# A nanobody on the strands and loop of Rpo11

An arginine stands on a strand of the target, among acidic, aromatic and leucine side chains, with a loop rich in acidic residues nearby. The target is DNA-directed RNA polymerase subunit Rpo11 from a Euryarchaeota archaeon, and the binder is a nanobody. All complexes here are models, and the binding outcomes are predicted from them, not measured.

Target sequence: MAIKVLLNDGPELRIRITGESHTALQMFRSRLNENKDVEYANYFVGHPELDEPEFYVRCKKGKDPAKILKGLCKNIASEFDGLTLP

Starting nanobody: EVQLAESGGGLVEPGGSLRLSCAASGRTISKMTMGWGRQAPGKQRELVATIYPDGSTNYVDSVKGRFTISRDNAKNTVYLQMNSLKPEDTAVYYCNARDFNEYYGYSESWGQGTQVTVSS

Structure prediction before any mutation:
């Protein structure tokens, strides 16, 4: 996964993401929208001949979407480390 | 809702240059991903250049090195500098804006287009 920050402006974060599956992007979207501090999160794949996927997060006033996203990534990694599959 | 108005098209000889302008109104474009597309006769419209909010750009191979997309957020305007024009660049050129609207959805808007004709 490679990330380039396109916009980090108060409660809004927009990044360009490469190297992640559609399934992974859907999981990040779902988890972010469950967060009480997140008003909206979504991604768009765009025009594949020219664009790489973009991810957007808008948080409540005073909340930092980059910090929230980093925290989510840490939590997901911990969940996989502790997971015992049947 | 963003409104997009293109200008600067015209007739030019092969090897010539044109600069297209896209004036945006209704919303500021500083946080939007902007682009230029074109539609040649009998073909589908294709996006050829993109500029992101951080200023980075992407181009399709057929225009790379010849076209330069830029933006002036203070004027709410996007430009396409087209150099070394070829007859295959003949098309209607459209300004493109992509953003997440206030109702939590992705939106894409196109202008009305400006004709560029490259001919001897």
């Amino acid at each position: 996964m490679a990330i380039k920050v396109l916009l980090n402006d108060g409660p809004e974060l927009r990044i360009r993401i490469t190297g992640e599956s559609h399934t992974a992007l859907q999981m990040f979207r779902s988890r972010l929208n469950e967060n009480k501090d997140v008003e909206y999160a979504n991604y768009f794949v765009g025009h594949p001949e020219l664009d790489e996927p973009e991810f957007y997060v808008r948080c409540k006033k005073g909340k930092d979407p980059a910090k929230i996203l980093k925290g989510l990534c840490k939590n997901i990694a911990s969940e996989f480390d502790g997971l015992t599959l049947p | 809702e963003v409104q997009l108005a293109e200008s600067g098209g015209g007739l030019v000889e092969p090897g010539g240059s044109l600069r297209l302008s896209c004036a945006a109104s209704g919303r500021t474009i500083s946080k939007m991903t902007m682009g230029w597309g074109r539609q040649a006769p009998g073909k589908q419209r294709e996006l050829v250049a993109t500029i992101y909010p951080d200023g980075s750009t992407n181009y399709v191979d057929s225009v790379k090195g010849r076209f330069t997309i830029s933006r002036d957020n203070a004027k709410n305007t996007v430009y396409l500098q087209m150099n070394s024009l070829k007859p295959e660049d003949t098309a209607v050129y459209y300004c493109n804006a992509r953003d997440f609207n206030e109702y939590y959805g992705y939106s894409e808007s196109w202008g009305q287009g400006t004709q560029v004709t490259v001919s001897s």

Residues are numbered sequentially along each chain, not by an antibody scheme. Every substitution is in the binder, and each variant is built on the running best and compared with it.

## CDR1 and the arginine

The first variant changes T to S at position 33 in CDR1 and E to S at position 102 in CDR3. T33 hydrogen-bonds to target E54, while E102 has no steady partner. The pair is predicted to boost binding and becomes the running best. S33 now bonds to target R14, the strand arginine, and S102 only grazes target R58. The smaller side chain may give the hydroxyl a better approach to R14, but neither substitution is tested alone.

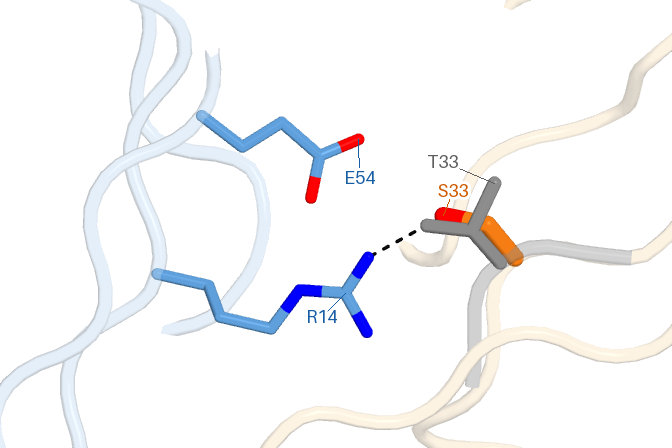
T to S at position 33 near target R14 and E54, with the old side chain gray, the new one orange and target residues blue. Here and below, any dashes link polar atoms that lie close in one sampled model; the discussion ignores those that don't recur across predictions.

## CDR2 along the strands

Next come Y to G at position 52 and G to S at position 105. Y52 in CDR2 lies against target L6 and R16 and hydrogen-bonds to D51; G105 in CDR3 brushes target Y40. Computed binding goes down sharply. The complex has no reliable model, plausibly because glycine gives up both the ring's packing and its hydroxyl.

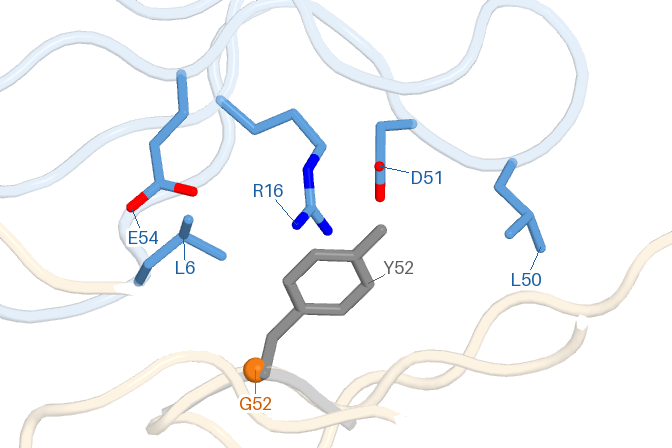
Y to G at position 52, with target L6, R16 and D51.

Binder D54 forms a salt bridge with target K4, rests on L6 and shares a backbone hydrogen bond with it, while Y106 in CDR3 leans on target F44. Changing D to K at position 54 and Y to L at position 106 gives a much poorer predicted binder. Its placement is uncertain, but a lysine facing K4 would turn attraction into repulsion.

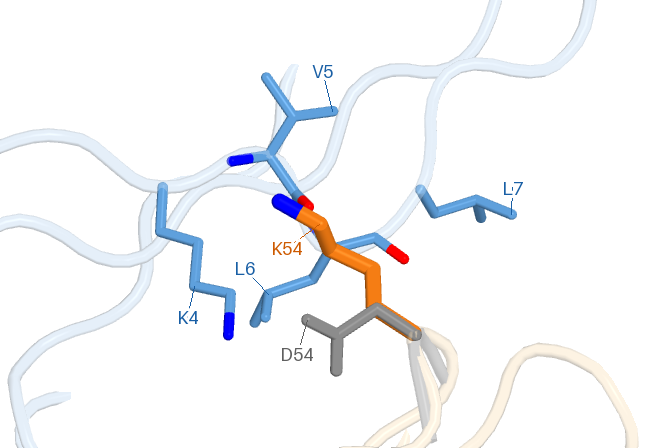
D to K at position 54, laid onto the earlier design's pose beside target K4 and L6.

Another variant pairs Y to M at position 52 with D to Q at position 54, replacing both residues that flank target L6. It is far inferior by the score, and no dependable arrangement emerges. Methionine cannot supply the hydroxyl for target D51, and glutamine has no charge for K4; either loss could matter.

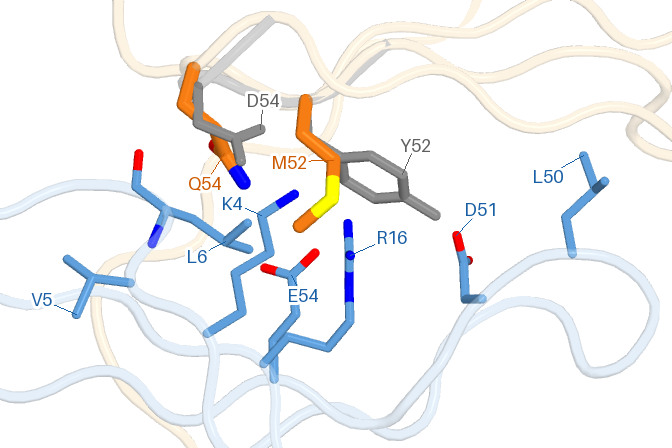
Y to M at position 52 and D to Q at position 54, laid onto the earlier design's pose near target K4, L6 and D51.

D to A at position 54 removes the partner of target K4, and N to R at position 101 replaces a CDR3 residue that skims target R58. Together they are predicted to weaken binding greatly. With no trustworthy complex to inspect, the missing salt bridge and a new positive charge near the target's arginine are both suspects.

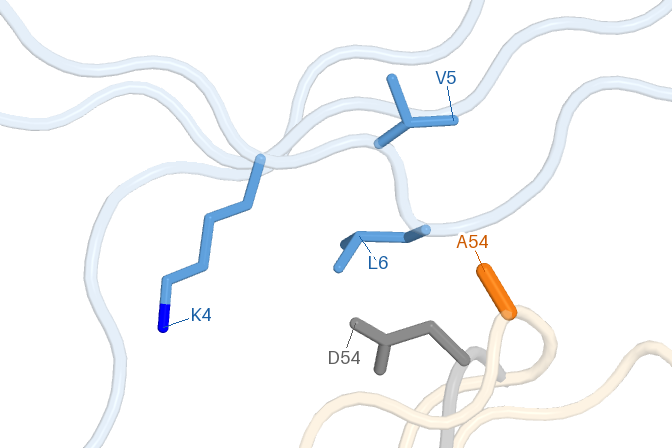
D to A at position 54, with target K4, V5 and L6.

Phenylalanine enters at three sites: Y to F at position 52, N to F at position 101 and Y to F at position 106. The old residues meet target L6, R16 and D51, lightly touch R58, and lie on F44, respectively. Computed binding goes down steeply, and the docking is unresolved. F52 keeps the ring but cannot bond to target D51, which hints that the hydroxyl matters, though the other substitutions cloud this.

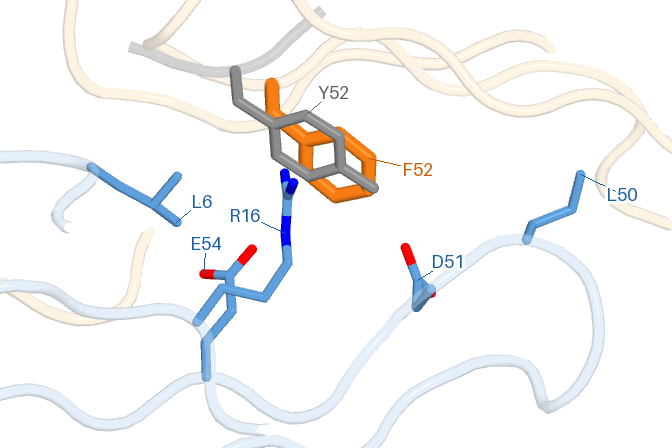
Y to F at position 52, with target L6, R16 and D51.

## Around the acidic loop

The next variant makes S to Y at position 56, N to V at position 58 and N to R at position 101. S56 grazes target K4 and R16, N58 packs against target L50 and bonds to its backbone, and N101 is just within reach of target R58. The result is a far poorer predicted binder, without a settled binding mode. Valine cannot offer the side-chain hydrogen bond, and the two larger residues may be hard to accommodate.

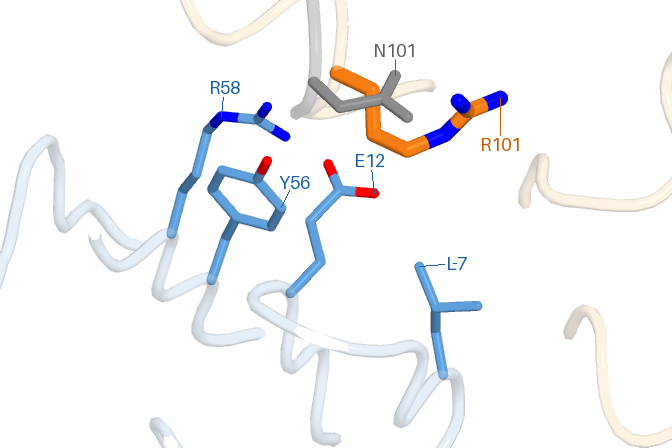
N to R at position 101, with target Y56 and R58.

S to D at position 33 comes with N to M at position 101 and E to Q at position 108. S33 bonds to target R14, N101 is marginal, and E108 in CDR3 bonds to target H47 in the loop. The set is predicted to diminish binding. D33 gains a salt bridge with R14 but sits near the like charge of target E54, which may cancel the benefit. M101 only brushes target Y40, Q108 has no steady contact, and framework L47 loses its hold on target H47 and E49.

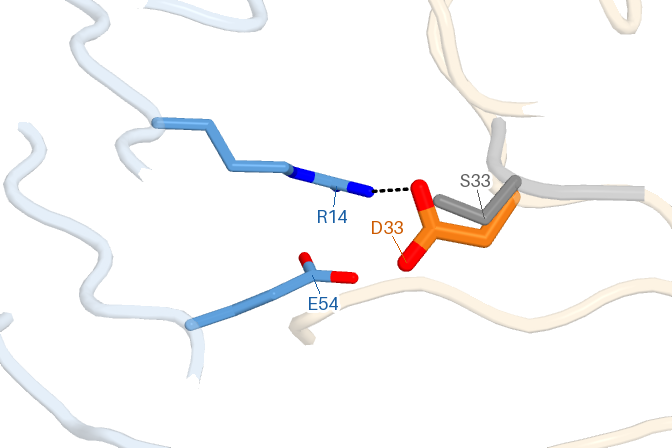
S to D at position 33, with target R14 and E54.

Two arginines follow, N to R at position 58 and Y to R at position 103. N58 holds target L50 by packing and a backbone bond; Y103 in CDR3 has no regular contact. This variant is superior by the score and takes over as the running best. Binder R58 preserves the L50 interactions and reaches target E52 for a salt bridge, despite the nearby positive R16. R103 finds no steady partner, so the bridge is the likelier explanation.

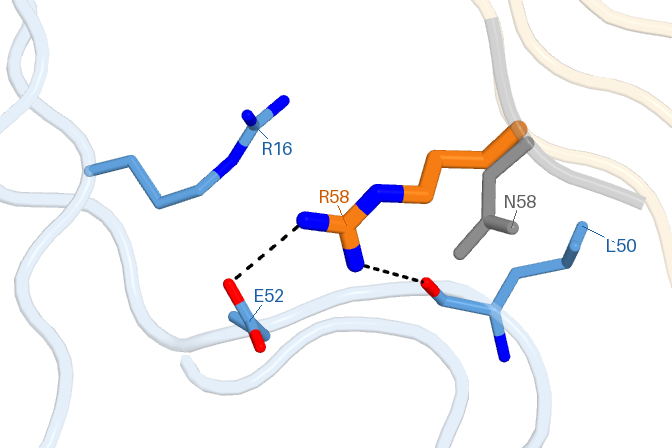
N to R at position 58, with target R16, L50 and E52.

## Across the three CDRs

K31 in CDR1 pairs with target D9 and E12, packs against L7 and bonds through the backbone to R14. K to G at position 31 is combined with R to W at position 58, the partner of target L50 and E52, and Y to F at position 106, over target F44. Binding is predicted to weaken severely. No credible complex forms, perhaps because salt bridges vanish in two separate regions.

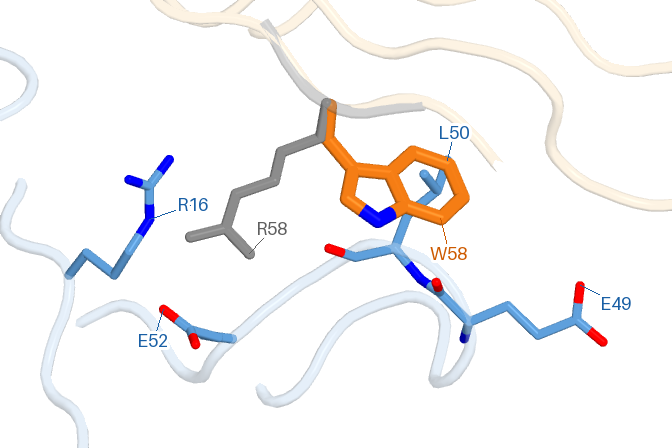
R to W at position 58, laid onto the earlier design's pose near target R16, L50 and E52.

D to S at position 54 alters the residue facing target K4 and L6, while R to N at position 103 alters one without a steady contact. Computed binding goes down a long way, leaving the orientation undetermined. Serine is small and polar but uncharged, which again suggests a need for the acid opposite K4.

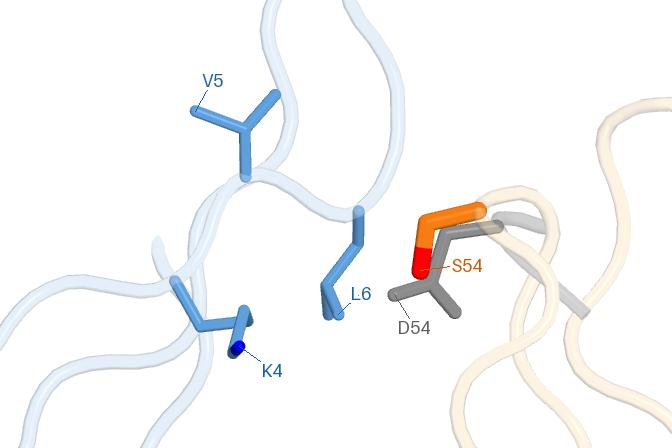
D to S at position 54, with target K4, V5 and L6.

The next substitutions are S to T at position 33, P to S at position 53 and S to T at position 102. S33 bonds to target R14, P53 in CDR2 nestles against target L6 and R14, and S102 is free. The variant is much inferior by the score and cannot be placed with confidence. The starting design accommodates T33, so suspicion falls more on losing proline's rigid, nonpolar ring.

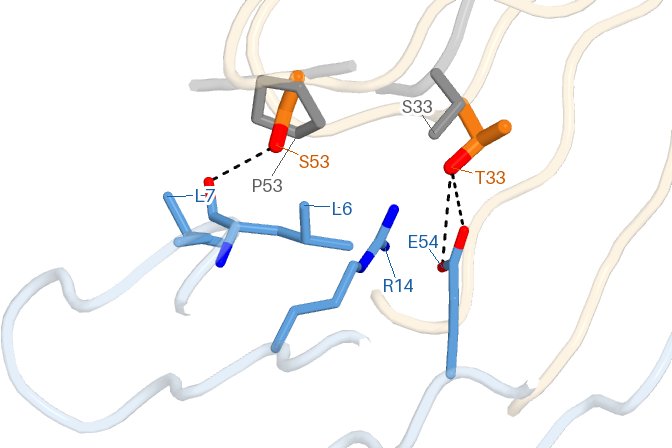
P to S at position 53 and S to T at position 33, with target L6, L7, R14 and E54.

T to Q at position 50 changes a CDR2 residue resting on target L50, and R to P at position 103 changes an unengaged one. They are predicted to diminish binding greatly. Q50 still meets L50, P103 grazes target R58, and binder R98 shifts from target H47 to F44. These contacts explain little, although proline might distort CDR3.

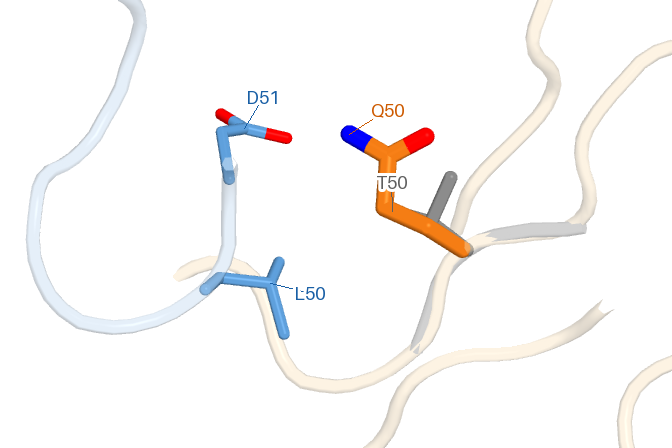
T to Q at position 50, with target L50 and D51.

K to H at position 31 replaces the partner of target D9 and E12, and F to E at position 100 replaces a CDR3 ring lying on target R14, F44 and Y56. This is a much poorer predicted binder. H31 hydrogen-bonds to D9 but makes no salt bridge. E100 pairs with R14, yet leaves Y56 and approaches the negative E54. As with D33, an acid aimed at R14 seems to pay for the neighboring glutamate.

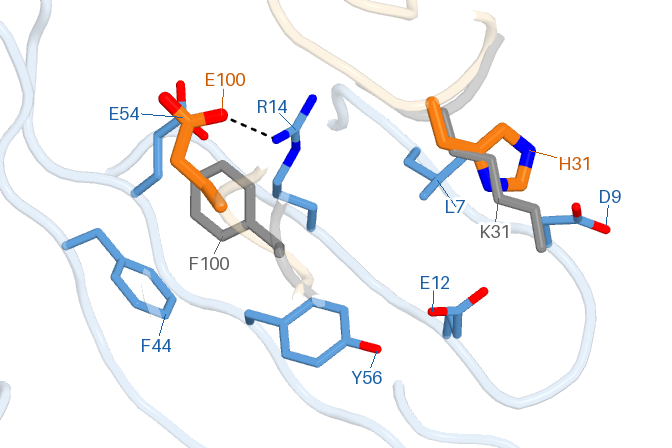
K to H at position 31 and F to E at position 100, with target D9, E12, R14, F44, E54 and Y56.

Binder Y59 just touches target L50, while R98 in CDR3 packs against target H47 and forms a salt bridge with D51. With Y to M at position 59 and R to K at position 98, computed binding goes down heavily. M59 remains peripheral, and K98 keeps the bridge but moves from H47 to F44. Binder Y52 loses its bond to target D51, and binder R58 its bond to the L50 backbone. Charge alone may not replace arginine's broad hydrogen-bonding group here.

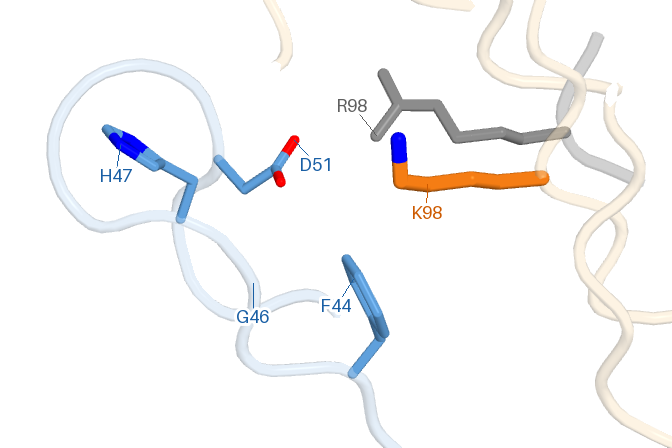
R to K at position 98, with target F44, H47 and D51.

T to I at position 50, beside target L50, accompanies D to M at position 54, beside target K4 and L6. The combination is predicted to weaken binding drastically and yields no convincing model. Extra nonpolar surface near the leucines apparently cannot replace the polar groups, particularly the acid facing K4.

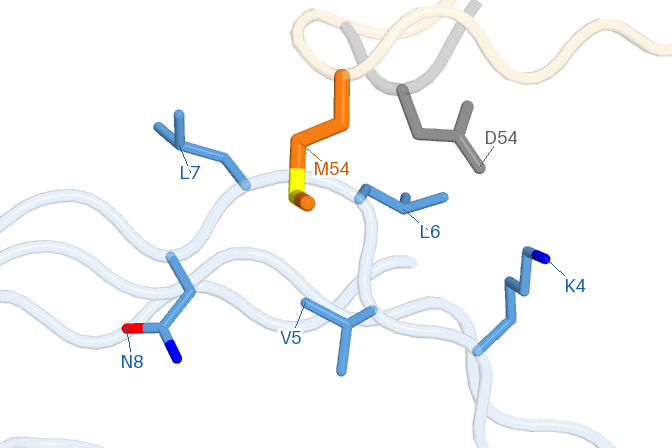
D to M at position 54, with target K4, L6 and L7.

## The aromatic patch and its neighbors

Here the substitutions are M to I at position 32, F to Y at position 100 and Y to K at position 106. M32 in CDR1 brushes target R14, F100 covers target R14, F44 and Y56, and Y106 lies on F44. The variant is predicted to strengthen binding and is carried forward. I32 stays marginal, K106 has no steady contact, and Y100 keeps the ring's packing while extending to target E54. A hydroxyl may suit this partly charged patch, though the credit cannot be divided. The aromatic ring at 106 is dispensable in this combination.

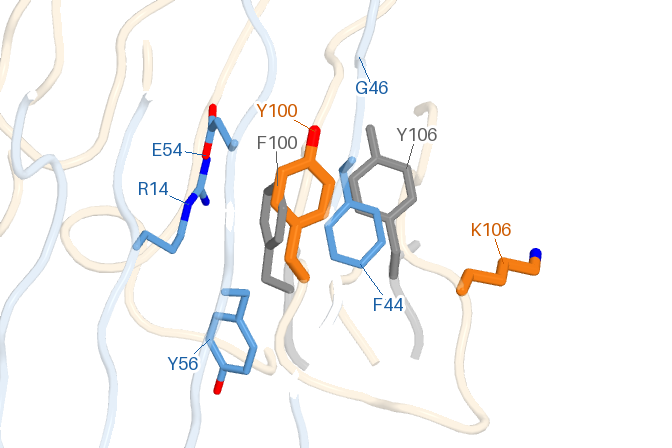
F to Y at position 100 and Y to K at position 106, with target R14, F44, E54 and Y56.

Y to F at position 100 reverses one of those changes and is joined by R to G at position 103. Y100 spans target R14, F44, E54 and Y56, and in the current running best R103 rests on target Y40 and bonds to the E39 backbone. The variant is far inferior by the score. F100 shifts from R14 toward target N42 and Y43, G103 makes no steady contact, and binder S33 switches from R14 to E54. Earlier running bests carry F100, so the loss of R103 may contribute substantially.

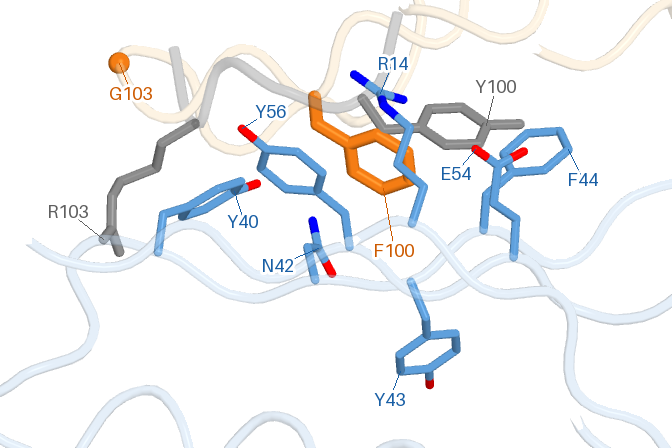
Y to F at position 100 and R to G at position 103, with target R14, Y40, N42, Y43 and F44.

S to H at position 33, P to F at position 53 and S to Q at position 107 enlarge three side chains. S33 bonds to target R14, P53 fits against target L6, L7 and R14, and S107 in CDR3 touches target F44. They are predicted to diminish binding strongly. H33 turns to target E54, F53 leaves L7, and Q107 stays on F44. Binder K31 loses its bridge to target D9, and binder D54 its backbone bond to L6, suggesting that the added bulk pushes the loops off the strands.

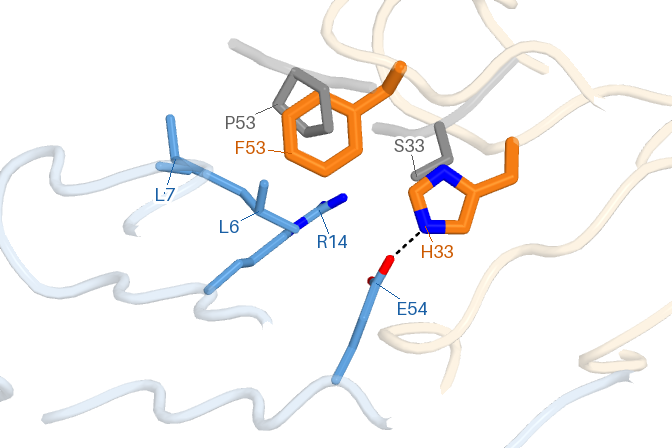
P to F at position 53 and S to H at position 33, with target L6, L7, R14 and E54.

## The assembled interface

The overall best is the variant that introduces I32, Y100 and K106, inheriting S33, R58, S102 and R103. It is a far better predicted binder than the starting design, and its interface is modeled with confidence.

Final nanobody: EVQLAESGGGLVEPGGSLRLSCAASGRTISKISMGWGRQAPGKQRELVATIYPDGSTRYVDSVKGRFTISRDNAKNTVYLQMNSLKPEDTAVYYCNARDYNSRYGKSESWGQGTQVTVSS

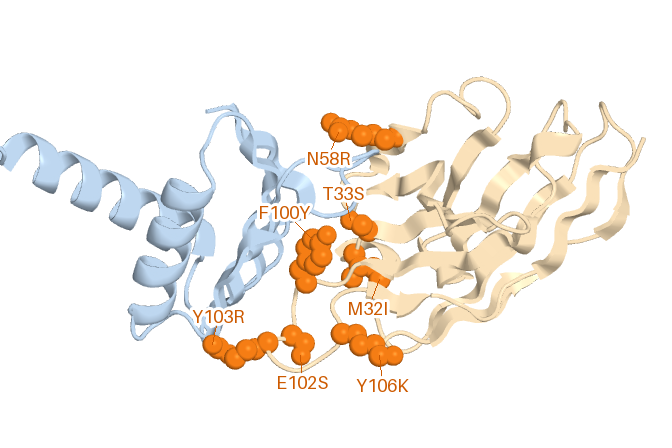
The whole final complex, with the target pale blue, the binder pale orange and side chains that differ from the start as orange spheres.

## What the target wants

Along the strands, the predictions favor an aspartate at binder position 54 for target K4 and L6, a compact proline at 53, and a tyrosine at 52 that packs on L6 while bonding to D51. Positive residues at 27 and 31 meet target E12 and D9. Around target R14, they favor a small hydroxyl side chain at 33 and an aromatic at 100, with tyrosine in the best design, reaching F44, E54 and Y56.

At the acidic loop, they favor arginines at binder positions 58 and 98 for target E52 and D51, and a glutamate at 108 for H47. Binder L47, T50 and V60 surround target L50, while R103 extends the interface to target E39 and Y40.

The changes to avoid are acids at 33 or 100 near target E54, bulk at 33 and 53, and replacement of binder Y52 or D54. Since substitutions always come in groups, these preferences are inferences, best supported at 52 and 54, where every variant with a replacement is a far poorer predicted binder.